Student: One arginine on the target takes hydrogen bonds from three residues of a 67-residue minibinder. It belongs to homeodomain-interacting protein kinase 1-like, from Scomber scombrus.

The target is: MGTTSSSSADDSCIEDYKFLSRLGYGGFGDVFKCVDKRTKKIVALKVSNRPWGLVREASMLKKLMDHKLDQCNIVKFYNSFGTDRCLVFEPLDISLKGHLAETKVVMQLQDIRTVIEQMAEALDALKKIGVIHSDVNTNNIMLMDRVRPFRVKLIDFGMAISTCSAEQSHIDHGYSNR

The starting binder is: MRVREFVKKLKEIVQTVNDKKELKKQLKDLLAEFFDDDDDDDDDDDDDDDDKRFLEAFDDLIDALFN

This is the structural model for those sequences.
């Protein structure tokens, strides 16, 4: 009986996902819309084209989820696998940039209000745990759906960094900062 | 804590200003107020750079949303 291939509990592999379409691409690799064969739910799968994978982004995302920042307008990260070459996220609809390009209309005042408030909440939550996203723009703000009032989430922590003041303060004191 | 105070003032402006042009103006004025507070700390304190990056991200976002 094969206890062979699995390296640990929660060890997913690429064959656990049925690829439906390609959602995007960039220097990191590709993002695919997939069905998770185990749960039958739609997910977004970010796949690295680099041998060192998305290790820093995965580590950052785990920190964000540990602090429950998915409740603060930040994309929900489910897990990673394949030595962090593959990151699994909740699916989202369209970037704000894509939405503005499709509609070709200026944003209504009520839409501007709710987007600014939601992004302020996300960035404040990141600041509280010493994280800077470093790449905030309308490509990295996603609508959950097209229903008003818009609900938006911040994505793509590939450029995110930990702040020196928060880390240095905790490290210098030998405190329980992780 | 410049960011927490910024966020508090930002939310107040967003909730009370009912004219799109005036809203943009007040948000830009708020950003300028907080950028000015950081100018004296250009001597490579990483906290000041992080606050500047945070404010720059909002400045870019405001430009995109009102454009």
């Amino acid at each position: 009986m094969g206890t062979t291939s699995s390296s640990s509990a929660d060890d997913s592999c690429i064959e656990d996902y049925k690829f439906l379409s390609r959602l995007g691409y960039g220097g990191f690799g590709d993002v695919f819309k997939c069905v998770d064969k185990r749960t039958k739910k739609i997910v977004a799968l970010k796949v690295s084209n680099r041998p060192w994978g998305l290790v820093r982004e995965a580590s950052m995302l785990k920190k964000l989820m540990d602090h429950k920042l998915d409740q603060c307008n930040i994309v929900k990260f489910y897990n990673s696998f394949g030595t962090d070459r593959c990151l699994v996220f909740e699916p989202l609809d369209i970037s704000l940039k894509g939405h503005l390009a499709e509609t070709k209309v200026v944003m209504q005042l009520q839409d501007i209000r709710t987007v600014i408030e939601q992004m302020a909440e996300a960035l404040d939550a990141l600041k509280k745990i010493g994280v800077i996203h470093s790449d905030v723009n309308t490509n990295n703000i996603m609508l959950m759906d097209r229903v008003r009032p818009f609900r938006v989430k911040l994505i793509d922590f590939g450029m995110a960094i930990s702040t020196c003041s928060a880390e240095q303060s905790h490290i210098d004191h030998g405190y329980s900062n992780r | 804590m410049r960011v927490r105070e910024f966020v508090k003032k930002l939310k107040e402006i967003v909730q009370t200003v009912n004219d799109k042009k005036e809203l943009k103006k007040q948000l830009k004025d708020l950003l300028a107020e907080f950028f000015d507070d950081d100018d004296d700390d250009d001597d490579d304190d990483d906290d000041d750079d992080d606050d500047k990056r945070f404010l720059e991200a909002f400045d870019d976002l405001i430009d995109a949303l009102f454009n």

Tutor: That is target R113, which bonds to binder N18 and the backbones of V14 and V17. Binder helices 1 and 3 cover a nonpolar target patch that includes I112, I116, M119 and L123. Residues numbered up to 67 here are the binder's, and higher ones are the target's. All structures and binding effects are predictions, so they may be mistaken. Each step starts from the parent sequence, the best so far, and only improvements carry forward.

Student: If we make R4->T + D39->E + F58->M + A64->E, do we lose predicted affinity?

Tutor: No, we are predicted to gain it, and this becomes the parent sequence. On helix 3, A64 only grazes the target, whereas E64 lies against N137 and hydrogen-bonds to the side chain and backbone of T138. M58 keeps the phenylalanine's contacts with A120 and L123, while T4 hardly touches and E39 stays clear. The new bonds plausibly help, though their effect is not isolated.

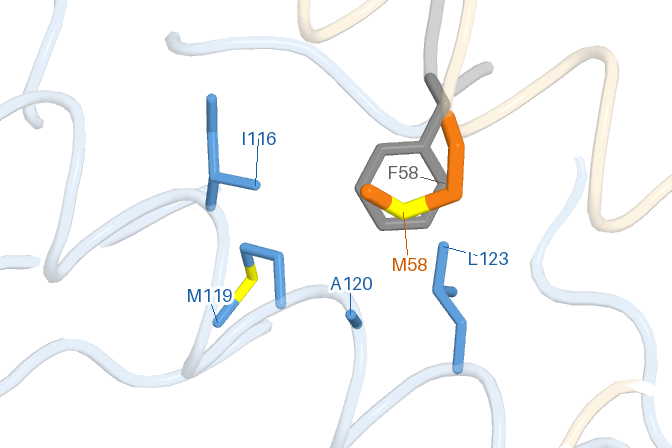
F58->M near target A120 and L123, with the old side chain gray, the new one orange and target residues blue. These views use one predicted model apiece and draw its polar contacts as dashes; a bond that most other predictions lack is treated as absent in the text.

Student: After V3->R + V14->Q + V17->W + L61->V, how well is this binder expected to bind?

Tutor: Probably far less well. R3 forms a salt bridge with target E121, but positions 14 and 17 lose their backbone bonds to R113, although the Q14 side chain supplies a bond. The shorter V61 no longer reaches M119, and the binder shifts on the target.

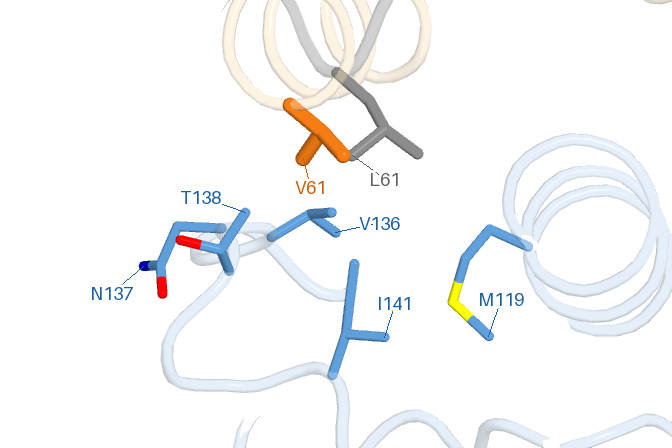
L61->V beside target M119, N137 and I141.

Student: Determine whether predicted binding rises after V17->P + D19->P + D50->E + I62->F.

Tutor: No, it falls. In the binder's loop, P17 loses the backbone bond to target R113, perhaps because proline restricts the loop's shape. E50 trades K127 and a hydrogen bond to T163 for contact with I132 and I161. P19 stays peripheral, and F62 still meets I116.

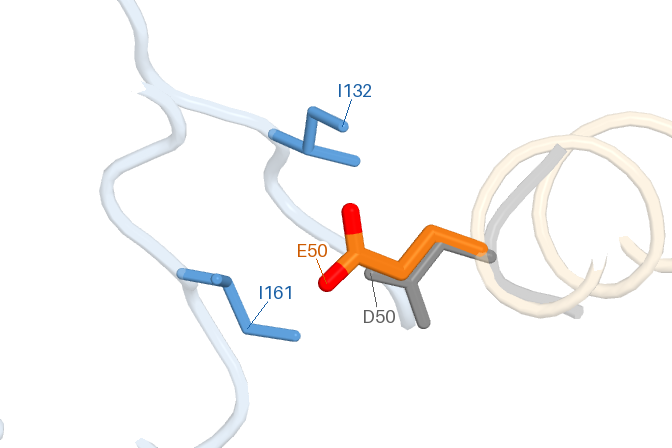
D50->E near target I132 and I161, with the old binder laid onto the new pose.

Student: Is L61->T + L65->M a gain-of-affinity pair?

Tutor: No, it sharply reduces computed affinity. M65 keeps the leucine's partners and adds target L96 and I112, but T61 leaves M119 and I141 for T138. A small polar side chain probably suits that greasy spot poorly, though the methionine may share the blame.

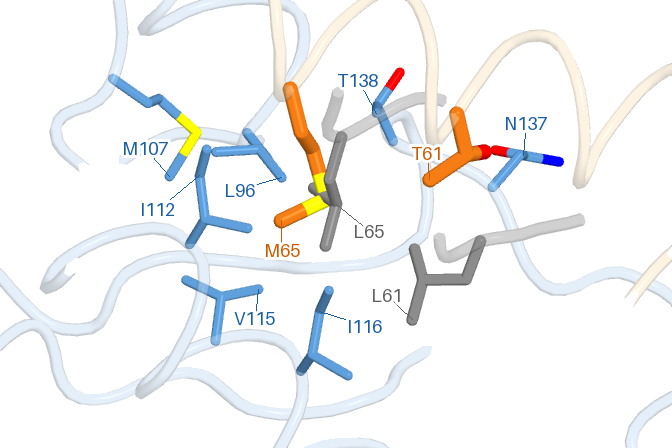
L61->T + L65->M among target L96, M107, I112, I116 and T138.

Student: Comparing designs, does K20->W + I62->L make the binder stick better?

Tutor: No, predicted binding is much worse. On helix 2, K20 hydrogen-bonds to the backbone of target M107. Tryptophan still touches I112 but loses that bond, while L62 stays against I116. Lysine's flexible reach to a backbone oxygen may be what is missed.

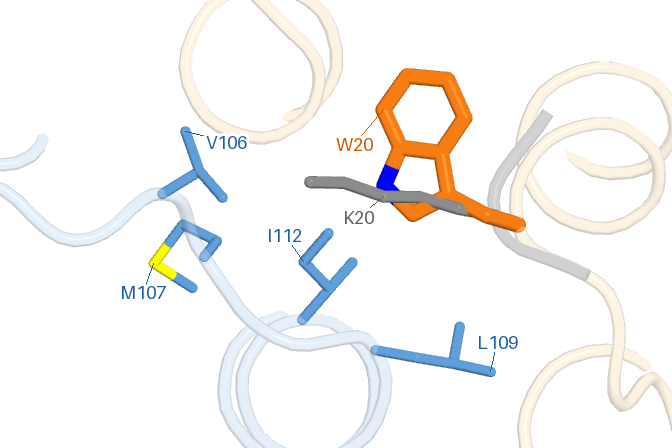
K20->W beside target M107 and I112.

Student: Tighter or looser binding after T4->Y + L10->F + L27->Y + E64->Q?

Tutor: Far looser, by prediction. Q64 keeps the bond to the backbone of target T138 but loses the one to its side chain. Y4 finds no lasting partner, and F10 and Y27 both press on I116. Aromatic crowding or the missing bond could be responsible.

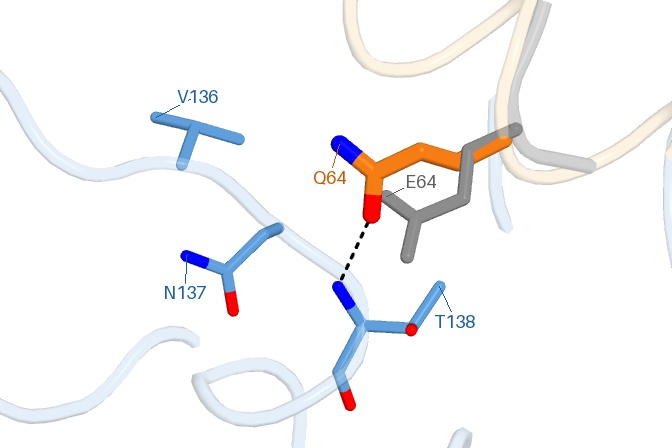
E64->Q beside target N137 and T138.

Student: If we make V3->I + K11->R + D51->E + I62->K, do we lose affinity?

Tutor: Yes, modelled affinity falls. E51 loses the aspartate's salt bridge to target K127, K62 gives up I116, and I3 only skims the surface. R11 moves the lysine's salt bridge from E121 to E117, which is an exchange and may do little to offset those losses.

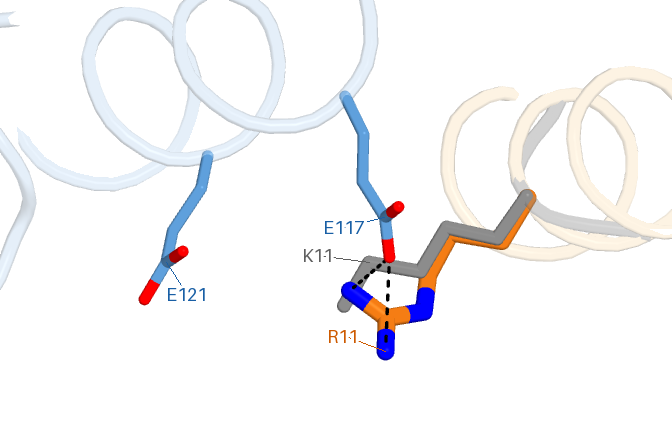
K11->R with target E117 and E121.

Student: After K11->D + D50->R + F54->M + F66->E, how well does it bind?

Tutor: Much less well, the prediction says. D11 pairs with target R113 instead of E121, and the binder changes position. An acid is probably unwelcome beside E117 and E121, and E66 also loses the ring's nonpolar contact with I112. R50 still bonds to T163, and M54 still meets L123.

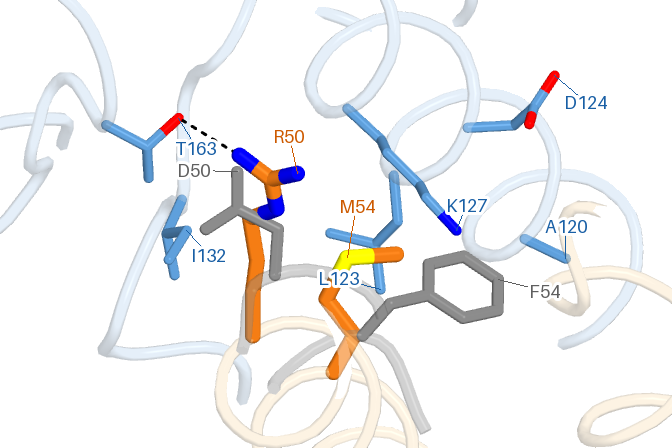
D50->R + F54->M near target L123, K127, I132 and T163.

Student: Determine whether binding rises after D46->Q + D47->E + E64->W + L65->Q.

Tutor: No, it is predicted to fall steeply. The variant cannot be placed reliably, so there are no new contacts to interpret. In the parent sequence, D46 and D47 are marginal, while E64 bonds to target T138 and L65 nestles against M107, V115 and I116. That makes the last two substitutions the likelier causes.

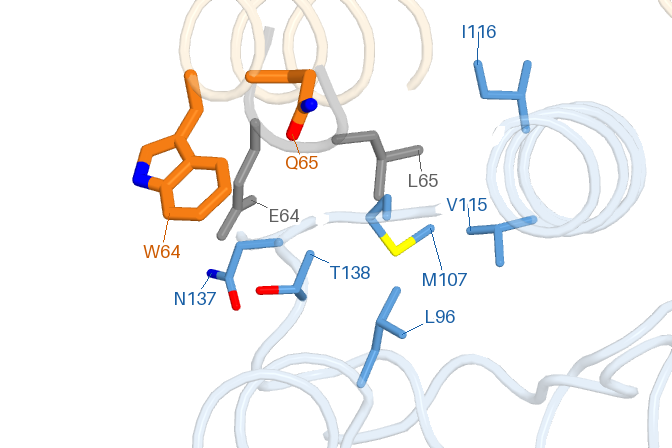
E64->W + L65->Q laid onto the earlier design's pose, near target M107, V115, I116 and T138.

Student: Is V14->I + V17->A + N18->Q + L61->F a gain-of-affinity step?

Tutor: No, it reduces expected affinity. Both backbone bonds to target R113 survive, but Q18 loses the asparagine's bond. F61 keeps I141 but leaves M119 for the loop from V136 to T138. The binder sits differently, perhaps to accommodate the ring.

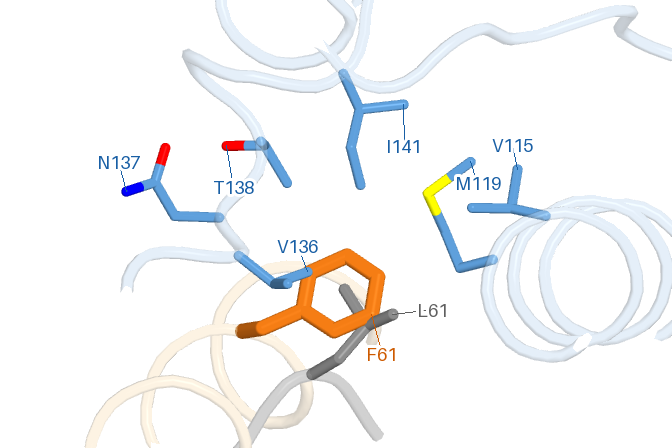
L61->F among target M119, V136, T138 and I141.

Student: In your view, does L10->I + F54->W make the binder stick better?

Tutor: No, it makes predicted binding worse. Isoleucine branches closer to the backbone than leucine, and I10 only brushes target I116 and A120. W54 keeps L123 but loses D124, and binder D50 loses its bond to T163. Shape seems to matter even among nonpolar side chains.

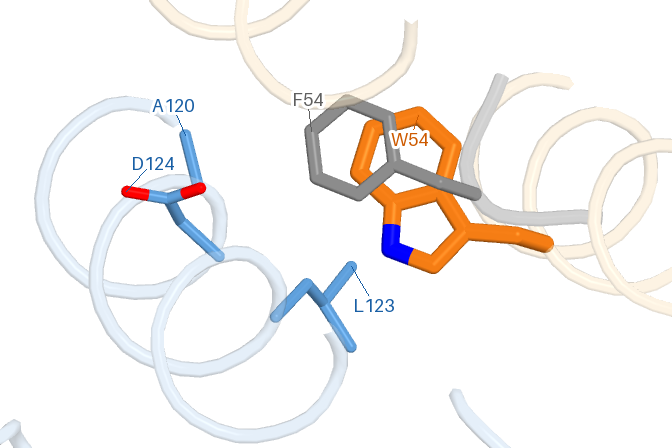
F54->W beside target A120, L123 and D124.

Student: Tighter or looser after V7->K + D47->E + F54->W + E64->T?

Tutor: Much looser, as modelled. K7 gains a salt bridge with target D124 but leaves A120. W54 rests on L123 and K127, and E47 has no stable partner. T64 still touches T138 but makes neither hydrogen bond, probably because it is too short.

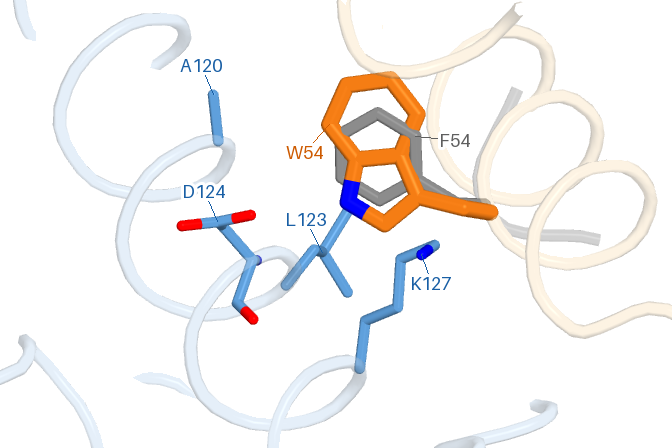
F54->W with target L123 and K127.

Student: If we make Q15->R + D50->M, do we lose affinity?

Tutor: No, predicted affinity rises, and both substitutions join the parent sequence. Q15 hardly reaches target E117, whereas the longer, positive R15 forms a salt bridge with it. M50 gives up the hydrogen bond to T163 but lies across K127, G130, I132 and T163. The charge pairing, the broader packing or both could account for the gain.

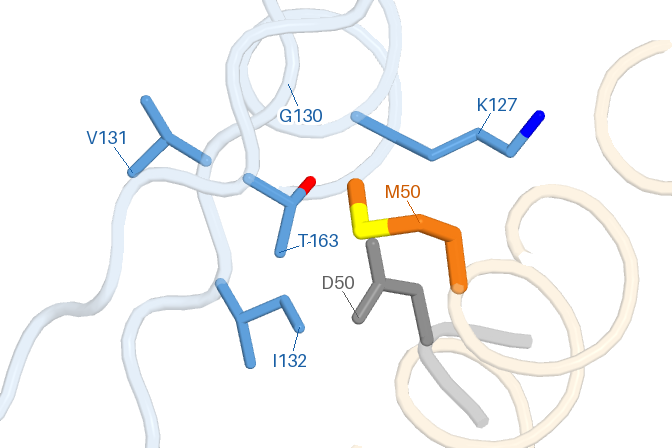
D50->M among target K127, G130, I132 and T163.

Student: After V3->I + D46->E, how well is it expected to bind?

Tutor: Probably about as well as before, so the parent sequence stays. I3 keeps target K127 and loses D124. Position 46 remains at the fringe, grazing C164 and S165 instead of Q168.

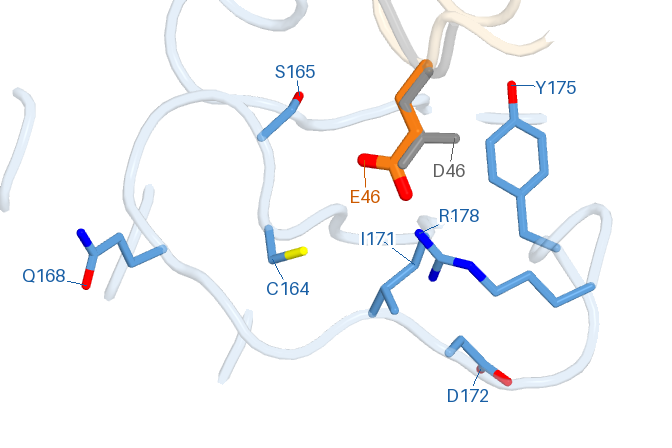
D46->E near target C164, S165 and Q168.

Student: Determine whether binding rises after M1->S + V3->I + D38->V + D47->N.

Tutor: Yes, it is predicted to rise, and all four enter the parent sequence. N47 replaces a salt bridge to target K127 with a hydrogen bond, I3 again touches K127 without D124, and S1 and V38 make no lasting contact. These contacts do not explain the gain.

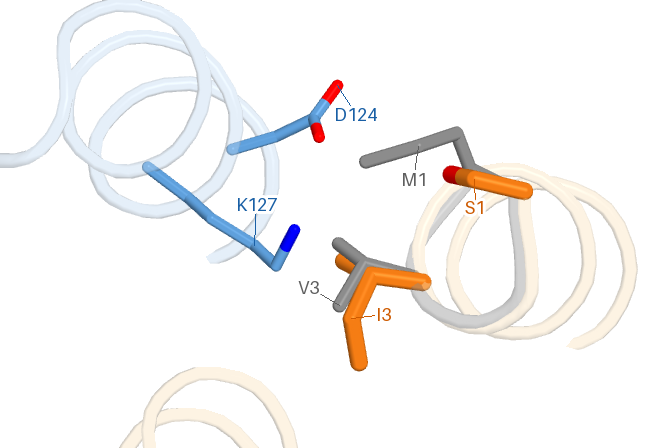
M1->S + V3->I near target D124 and K127.

Student: Is R15->G + N18->S + E64->P + L65->P a gain-of-affinity step?

Tutor: No, computed affinity drops greatly. The salt bridge to target E117, the bond from N18 to R113 and the bonds to T138 all vanish, along with the packing of L65. P64 meets L100 and V106 as the binder moves. Prolines lack a backbone amide hydrogen, so they probably also disrupt the end of helix 3.

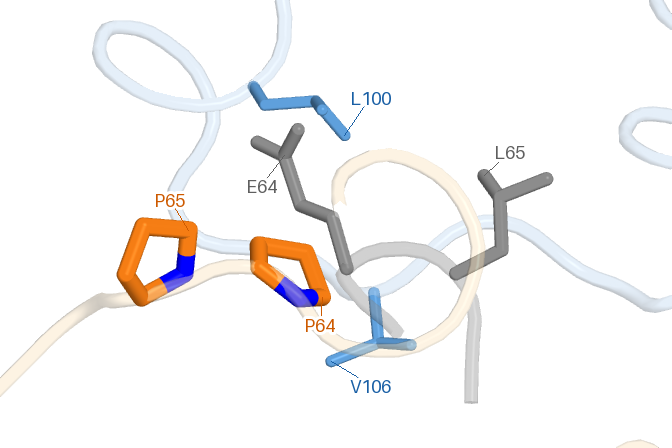
E64->P + L65->P near target L100 and V106, with the old binder laid onto the new pose.

Student: Within this panel, does K11->A + R53->G + L61->F + F66->M make the binder stick better?

Tutor: No, modelled binding is far worse. A11 loses the salt bridge to target E121, and G53 loses I132 and a hydrogen bond to S134. Glycine may also loosen the helix. M66 retains I112 and F61 adds V115 and I116, but wider contact need not mean a better fit.

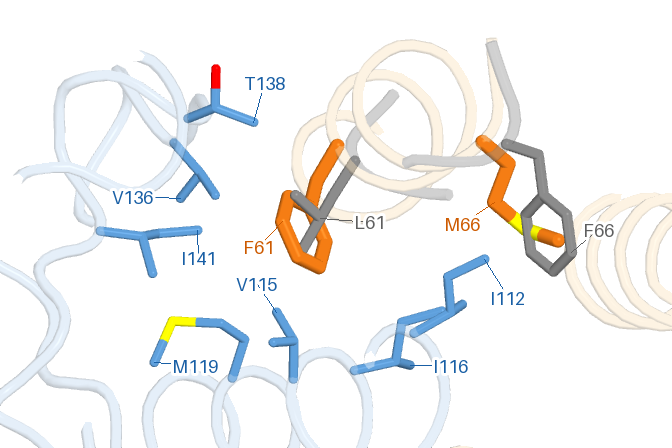
L61->F + F66->M among target I112, V115, I116 and M119.

Student: Tighter or looser after R15->M + N18->F + L23->F + E64->N?

Tutor: Looser, by prediction. F23 extends from target L109 to I112 and R113, but M15 loses the salt bridge to E117, F18 the bond to R113, and the shorter N64 the bonds to T138. The added packing apparently cannot replace those polar links.

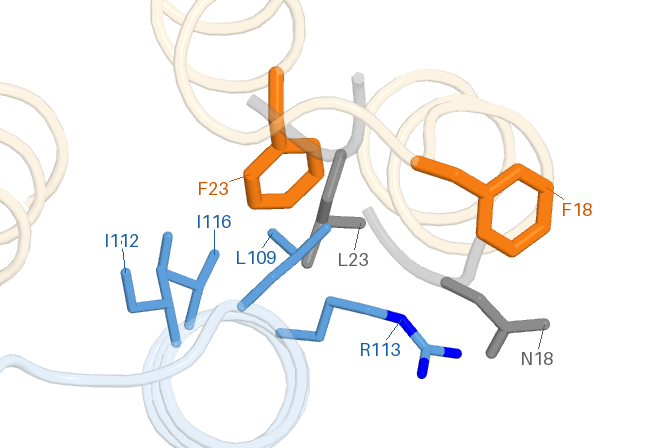
N18->F + L23->F near target L109, I112 and R113.

Student: Which design is best overall?

Tutor: The one combining R4->T + D39->E + F58->M + A64->E, then Q15->R + D50->M, then M1->S + V3->I + D38->V + D47->N. It is predicted to bind far better than the start, with a confidently modelled interface.

Its sequence is: SRITEFVKKLKEIVRTVNDKKELKKQLKDLLAEFFDDVEDDDDDDDNDDMDKRFLEAMDDLIDELFN

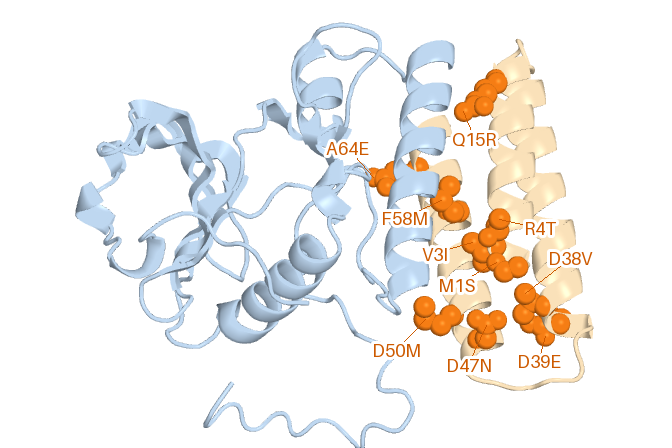
The final complex, with the target pale blue, the binder pale orange and side chains that differ from the start as orange spheres.

Student: What does this target want from a binder?

Tutor: The predictions favor a closely fitted nonpolar center, with binder L10, F54, M58, L61, I62, L65 and F66 covering target I112, I116, M119, A120 and L123. Every step replacing L61, whether with something smaller or larger, fares worse.

Around that center, they favor polar groups of suitable length and charge. Binder E64 bonds to target T138, positive K11 and R15 face E121 and E117, and D51 pairs with K127. K20 reaches the M107 backbone, while N18 and the neighboring backbone hold R113. At the edge, a flexible M50 lies against I132.

They disfavor prolines in the contact loop or at the end of helix 3, polar residues in the center, an acid at position 11, and bulk gained at the cost of hydrogen bonds. Because the substitutions come in groups, each single-position preference remains an inference.